User: My target is the protein with UniProt accession Q0ATU2: MLDKKARIRTSREYRNVFEKGKRLSGRFLIIYYVENALDNNRFGFITNKKIGMAVIRNRIKRQLRAIVREYQGQVKNKHDIVLVARAGIGKSSFEGMEKDYIAIMKKAGLFARNANKID

The starting antibody Fv is: VH: QVQLVQSGAEVKKPGSSVKVSCKASGYTFTSYYMHWVRQAPGQGLEWIGYINPSTGYTEYNQKFKDKATITADESTNTAYMELSSLRSEDTAVYYCARTDEWLGYMDVWGQGTLVTVSS VL: DIQMTQSPSTLSASVGDRVTITCSASSSISYMHWYQQKPGKAPKLLIYDASSLESGVPARFSGSGSGTEFTLTISSLQPDDFATYYCQQYNSYPLTFGQGTKVEVK

This is the structural model for those sequences.
């Protein structure tokens, strides 16, 4: 479970990442990311209504939070990062989302070379 | 019902300016970004820029940054685009379109405003 | 800027034909949409995120592709499908559209 300070909380915070950040797409996810002025990372999650009913969107958000929590110790600090679910994510497995997240984060250069996995 | 209703056609002389309006209804105006897209006669679509209606933040295609000024008025749920120093090549239909900023599809379009610039 | 190039520019077809339109990006993209436009009308979102149908779009429309090559397919062309089709990338600003593919009666 992500700590409260590791969460993007307000609409303004989310839109700052969209407006000022970089964007990279994977098979199931898009990440937006920007440096912040904090000493920690913050994560946000977007699931569009076109993905499905609220119960499906909430399940996807919980799965993405679990993935982020597992790898958060490997992420370079001082970034706001928003994970956006793509339209096809409802057909993915947890493992598929996880592999996609890892690939995108490596491509973005957001994993530290010597960071250890928290779990 | 989600609608975008644009102001009527304009006939303008070279060197003048025009301000096109786009009134939104049926949704929360500040929850979506508003884009402007032009289509010259017999031509394809060109993206002009967008506005975040809640803050007034704008992003422009560099081709149009000295030609177009995009604004929004929350109190009337209306976006505007002003075109300055009109030339004959600015003759086009101008569309407003809302987008989910994260996924970037333009799911609702205005009916278009024909701006004719003639000597 | 990412250029989007559609092929063909014009396509003549008959009702019942299978129609395929391609869109090529000047660099690798993973995020794009398709629009349909009829004469005198605004564009209408048809397919988002390469392969997902917008609400109310008939199942005869499909989209596929990745990287630099994307396709829009109409499995059995109907009279309502004679229109111009545009692809649009959302990978980077400025947003860019293909030049359009006009599907017209043979």
């Amino acid at each position: 479970m992500l700590d409260k300070k590791a969460r993007i909380r307000t609409s303004r915070e989310y839109r700052n990442v969209f407006e000022k950040g970089k964007r990279l797409s994977g098979r199931f996810l898009i990440i937006y990311y920007v440096e912040n002025a904090l000493d920690n990372n913050r994560f946000g999650f977007i699931t569009n209504k076109k993905i499905g009913m609220a119960v499906i969107r909430n399940r996807i958000k919980r799965q993405l939070r679990a993935i982020v929590r597992e790898y958060q110790g490997q992420v370079k600090n001082k970034h706001d990062i928003v994970l956006v679910a793509r339209a096809g994510i409802g057909k993915s497995s947890f493992e598929g989302m996880e592999k996609d997240y890892i690939a995108i984060m490596k491509k973005a250069g957001l994993f530290a070379r010597n960071a250890n996995k928290i779990d | 019902q989600v609608q975008l209703v644009q102001s009527g056609a304009e006939v303008k002389k070279p060197g003048s300016s025009v301000k096109v309006s786009c009134k939104a209804s049926g949704y929360t105006f500040t929850s979506y970004y508003m884009h402007w897209v032009r289509q010259a006669p017999g031509q394809g679509l060109e993206w002009i820029g967008y506005i975040n209606p809640s803050t007034g933040y704008t992003e422009y295609n560099q081709k149009f940054k000295d030609k177009a000024t995009i604004t929004a008025d929350e109190s009337t749920n209306t976006a505007y685009m002003e075109l300055s120093s009109l030339r004959s090549e600015d003759t086009a239909v101008y569309y407003c379109a809302r987008t989910d900023e994260w996924l970037g599809y333009m799911d609702v379009w205005g009916q278009g405003t024909l701006v004719t610039v003639s000597s | 800027d990412i250029q989007m190039t559609q092929s063909p520019s014009t396509l003549s077809a008959s009702v019942g034909d299978r129609v395929t339109i391609t869109c090529s990006a000047s660099s690798s993209i993973s995020y794009m949409h398709w629009y349909q436009q009829k004469p005198g009308k605004a564009p209408k979102l048809l397919i988002y995120d390469a392969s997902s149908l917008e609400s109310g779009v008939p199942a005869r429309f499909s989209g596929s592709g990745s990287g630099t090559e994307f396709t829009l397919t109409i499995s059995s062309l109907q009279p309502d499908d004679f229109a111009t089709y545009y692809c649009q990338q959302y990978n980077s600003y400025p947003l860019t559209f293909g030049q359009g593919t006009k599907v017209e009666v043979k």

How does it sit on the target?

Model: Every structure and binding effect here is computed, not measured. Numbering runs sequentially along each chain.

Heavy-chain W102, in CDR-H3, nestles among target Y14, F18, Y32, I46, V82 and V84. CDR-H1 and CDR-H2 meet the target helix bearing R15 and E19. The light chain engages target R23, K50 and R86.

User: What happens to binding with heavy-chain L103->N/Y105->L and light-chain S30->D?

Model: It probably deteriorates sharply, so the start remains the baseline. Originally, heavy-chain L103 rests against target N48 and V84, heavy-chain Y105 hydrogen-bonds to target N48, and the light-chain S30 backbone bonds to target R86. The variant has no reliable pose, so its contacts are unknown and no single replacement can be blamed.

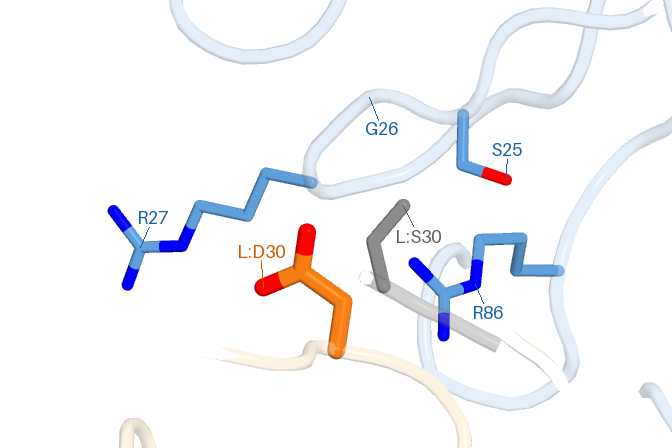
Light-chain S30->D near target S25, R27 and R86, with the old side chain gray, the new orange and the target blue. Throughout, dashed lines are the polar contacts of just the one model drawn; only those that persist from model to model count as bonds in the text.

User: Is heavy-chain D100->N/W102->L an improvement or a regression?

Model: A large predicted regression. Heavy-chain D100 hydrogen-bonds to target N48 in the baseline, but the variant cannot be placed with confidence. Leucine may be too small for the hydrophobic patch that tryptophan covers, though this trial cannot separate the replacements.

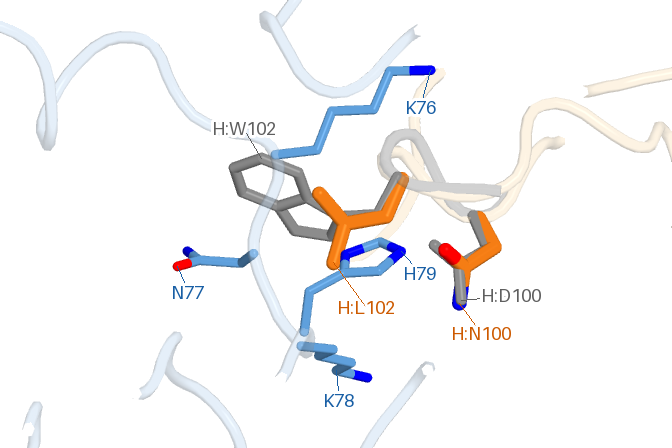
Heavy-chain D100->N/W102->L, with the old binder laid onto the new pose, near target K76, N77, K78 and H79.

User: Would skipping heavy-chain E59->R/L103->F with light-chain S52->Y/S92->D mean missing a better binder?

Model: Yes, predicted binding is far better, and this becomes the baseline. In the heavy chain, R59 bonds to the target E19 backbone, where glutamate had no steady contact, and F103 adds target I46 and T47 to leucine's contacts. In the light chain, Y52 leans on target A87, which serine only grazed, while position 92 still just brushes target R23.

Hydrogen bonds from heavy-chain D100 and light-chain D49 disappear. Fuller packing and less repulsion near target E19 may outweigh that, but the gain belongs to the set.

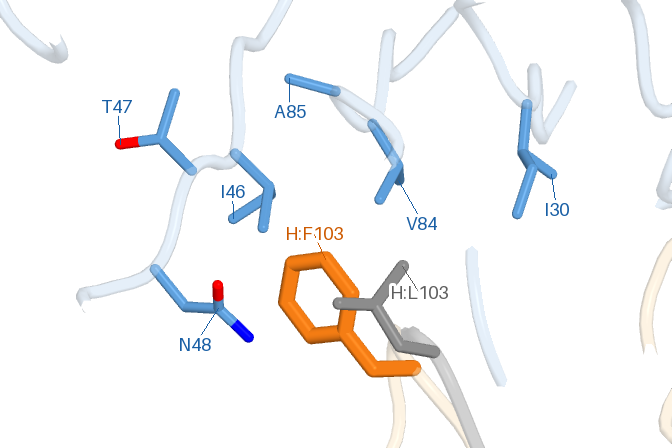
Heavy-chain L103->F among target I46, T47, N48 and V84.

User: Does heavy-chain Y33->W/F103->Y improve or worsen binding?

Model: It worsens predicted binding greatly. Heavy-chain Y103 gains hydrogen bonds to the target backbone at I46 and A85. However, heavy-chain Y33 fits against target R15, F18 and E19 and bonds to E19, whereas tryptophan merely skims F18. Heavy-chain T30, S31 and Y50 also lose their hold on that helix, suggesting that the bulkier ring disturbs the fit.

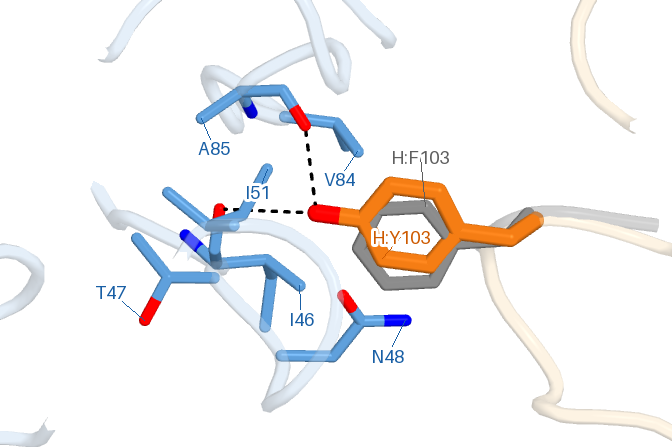
Heavy-chain F103->Y among target I46, N48, V84 and A85.

User: What happens with heavy-chain Y57->T?

Model: Binding probably stays level, and the baseline stands. Threonine keeps tyrosine's contact with target E19 but not K20, and light-chain Y90 stops resting against target R23. The large ring seems dispensable.

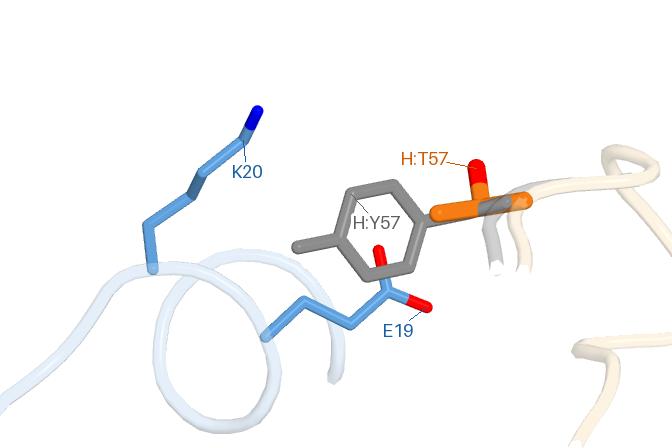
Heavy-chain Y57->T beside target E19 and K20.

User: Is heavy-chain F103->Y with light-chain Y52->F a step forward or back?

Model: Neither; it is predicted to perform on par and is not kept. Heavy-chain Y103 retains phenylalanine's packing and bonds to the target backbone at I46 and A85. Light-chain F52 keeps target A87 and adds G88. These extra contacts bring no evident gain.

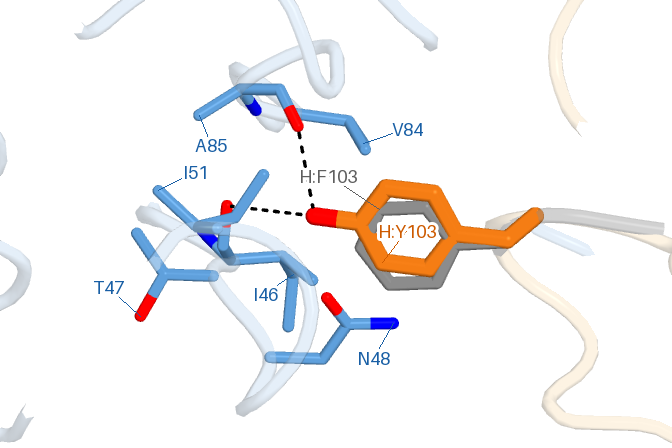
Heavy-chain F103->Y near target I46, T47 and A85.

User: I'm tempted to drop heavy-chain S31->E/F103->Y. Would I miss a better binder?

Model: No, expected binding is about the same. Heavy-chain Y103 again bonds to the target backbone. Heavy-chain position 31 holds target R15 through its backbone with either residue, and the new charge finds no salt bridge.

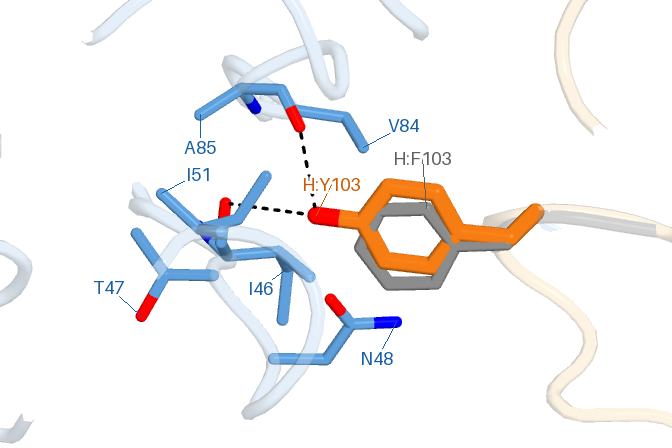
Heavy-chain F103->Y beside target I46, V84 and A85.

User: Does heavy-chain F103->Y with light-chain Y52->T help or hurt?

Model: Neither; the prediction is neutral, leaving the baseline unchanged. Heavy-chain Y103 bonds to the target backbone only at A85. Light-chain T52 still touches target A87, which regains its bond with light-chain D49 but loses contact with light-chain Y48, possibly an even trade.

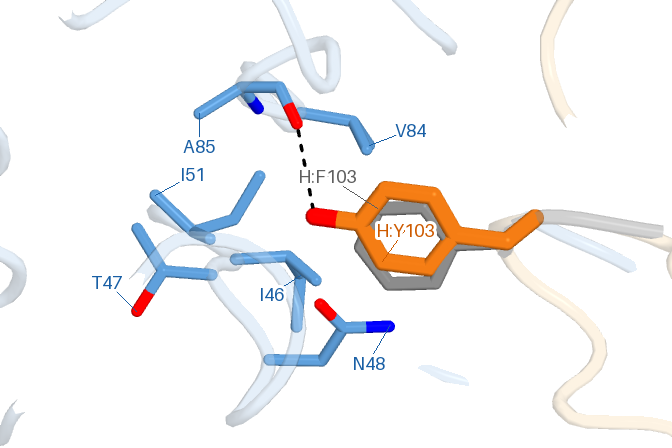
Heavy-chain F103->Y near target N48, V84 and A85.

User: What happens with heavy-chain F103->Y alone?

Model: Binding probably improves slightly, making this the baseline. The ring gives up target T47 but stays against I46, N48 and V84, while gaining bonds to the I46 and A85 backbone. The hydroxyl plausibly satisfies polar groups beside the hydrophobic patch, a small benefit that accompanying replacements may have masked earlier.

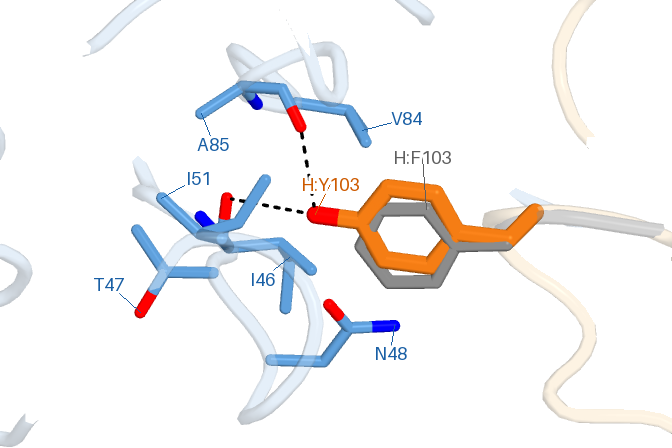
Heavy-chain F103->Y among target I46, T47, V84 and A85.

User: Is heavy-chain T30->D an improvement or a regression?

Model: Neither; it is modelled on par, so threonine stays. Both residues bond to target R15 through their backbone, which may explain the indifference. Light-chain Y90 gains contact with target F18 and loses its backbone bond to target R23.

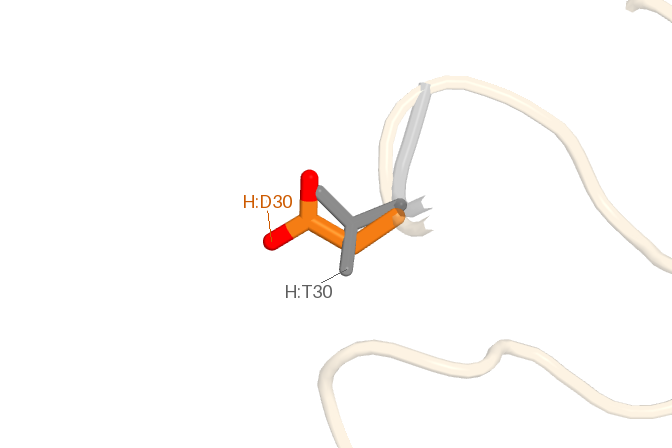
Heavy-chain T30->D, with no target residue close enough to draw.

User: Would skipping heavy-chain S54->E/Y57->H mean missing a better binder?

Model: Yes, a slightly better one by prediction, and it becomes the baseline. Heavy-chain S54 hardly reaches target R15, whereas glutamate forms a salt bridge with it and a hydrogen bond to target S11. Heavy-chain H57 keeps the contact with target E19, and heavy-chain T55 now meets target R12. An acid plausibly suits this basic helix, though neither replacement is tested alone.

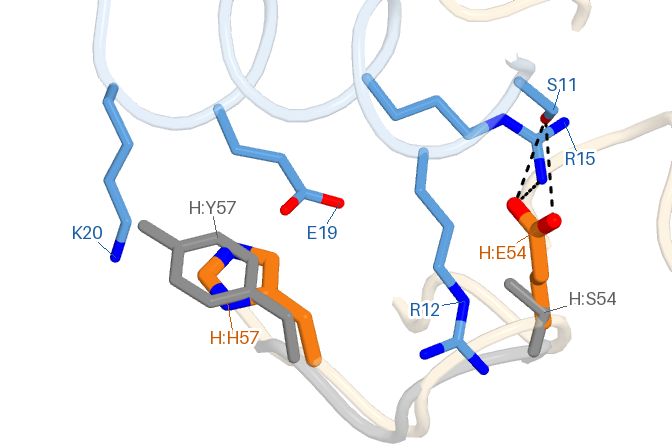
Heavy-chain S54->E/Y57->H beside target S11, R12, R15 and E19.

User: Does heavy-chain E54->S/H57->T improve or worsen binding?

Model: Neither; it looks neutral in the prediction, and the baseline holds. Serine forfeits the bonds to target S11 and R15, while threonine still touches target E19. Light-chain Y90 gains a bond to target R23, which may compensate. Evidently the salt bridge is not essential.

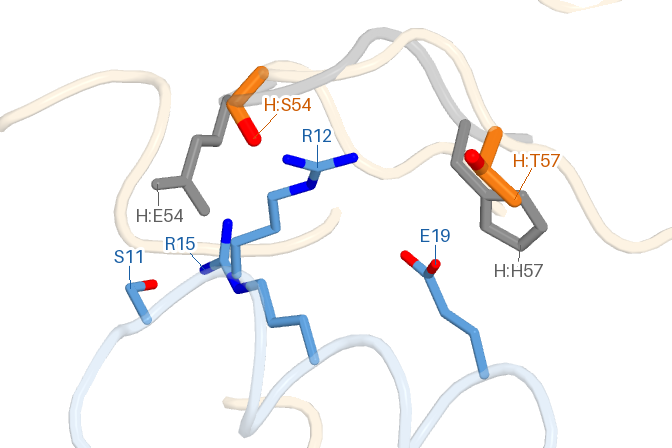
Heavy-chain E54->S/H57->T beside target S11, R15 and E19.

User: What happens with heavy-chain E54->S/H57->Y and light-chain S28->E?

Model: Binding probably deteriorates. The heavy-chain reversions remove the bonds to target S11 and R15 at position 54, although Y57 bonds to the target E19 backbone. Light-chain position 28 has no stable contact before or after, so contacts leave its role unexplained.

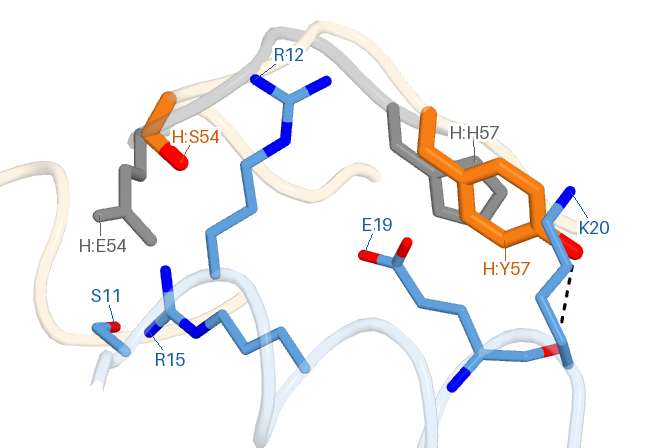
Heavy-chain E54->S/H57->Y near target S11, R15, E19 and K20.

User: Is heavy-chain E54->S/H57->Y/T99->A an improvement or a regression?

Model: A predicted regression. Serine again loses glutamate's bonds, while tyrosine stays against target E19. Neither heavy-chain T99 nor A99 steadily touches the target. Alanine might alter the shape of CDR-H3, but the contacts do not show that.

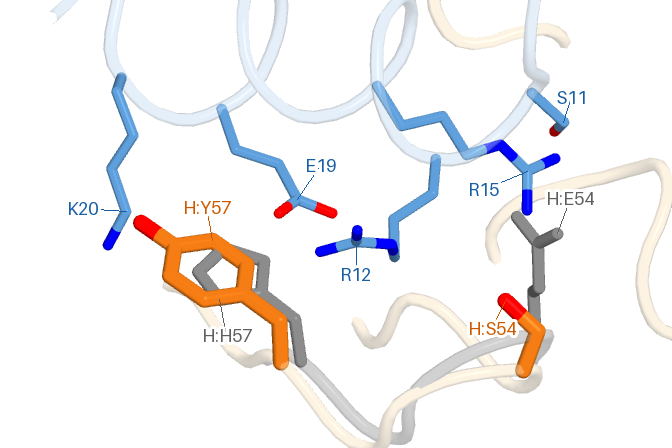
Heavy-chain E54->S/H57->Y beside target S11, R12, R15 and E19.

User: I'm tempted to drop light-chain S30->L. Would I miss a better binder?

Model: No, computed binding is about the same, so serine stays. Leucine swaps a hydrogen bond to target S25 for packing against it, and the backbone bond to target R86 survives.

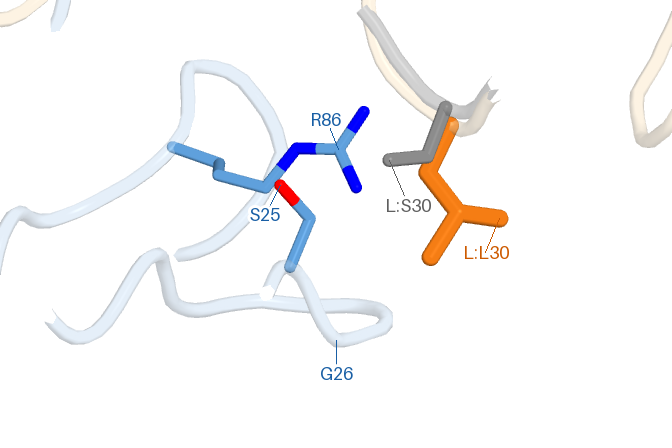
Light-chain S30->L near target S25, G26 and R86.

User: Which design comes out best overall?

Model: The one carrying heavy-chain S54->E/Y57->H/E59->R/L103->Y and light-chain S52->Y/S92->D: VH: QVQLVQSGAEVKKPGSSVKVSCKASGYTFTSYYMHWVRQAPGQGLEWIGYINPETGHTRYNQKFKDKATITADESTNTAYMELSSLRSEDTAVYYCARTDEWYGYMDVWGQGTLVTVSS VL: DIQMTQSPSTLSASVGDRVTITCSASSSISYMHWYQQKPGKAPKLLIYDASYLESGVPARFSGSGSGTEFTLTISSLQPDDFATYYCQQYNDYPLTFGQGTKVEVK

It is predicted to bind far better than the start, with a confidently modelled interface.

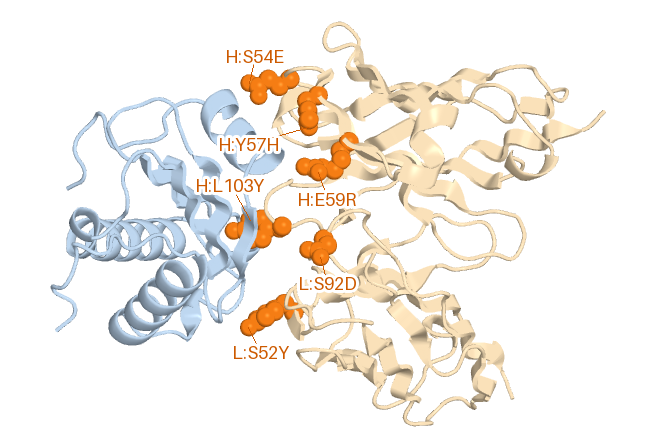
The final complex, with the target pale blue, the binder pale orange and side chains that differ from the start as orange spheres.

User: What does this target want from a binder?

Model: The predictions favor an aromatic heavy-chain core: W102 on the hydrophobic patch, Y103, narrowly ahead of phenylalanine, reaching the target backbone, and Y33 against the helix. Around it they favor complementary charges, with light-chain D49 and E54 facing target R86 and K50, heavy-chain E101 and optionally E54 facing target R15, and heavy-chain R59 near target E19. None of those charges is tested alone.

Heavy-chain positions 30, 31 and 57 and light-chain positions 30 and 52 appear tolerant. The predictions argue against enlarging heavy-chain Y33 or stripping large hydrophobic side chains from CDR-H3, though both warnings rest on combined replacements.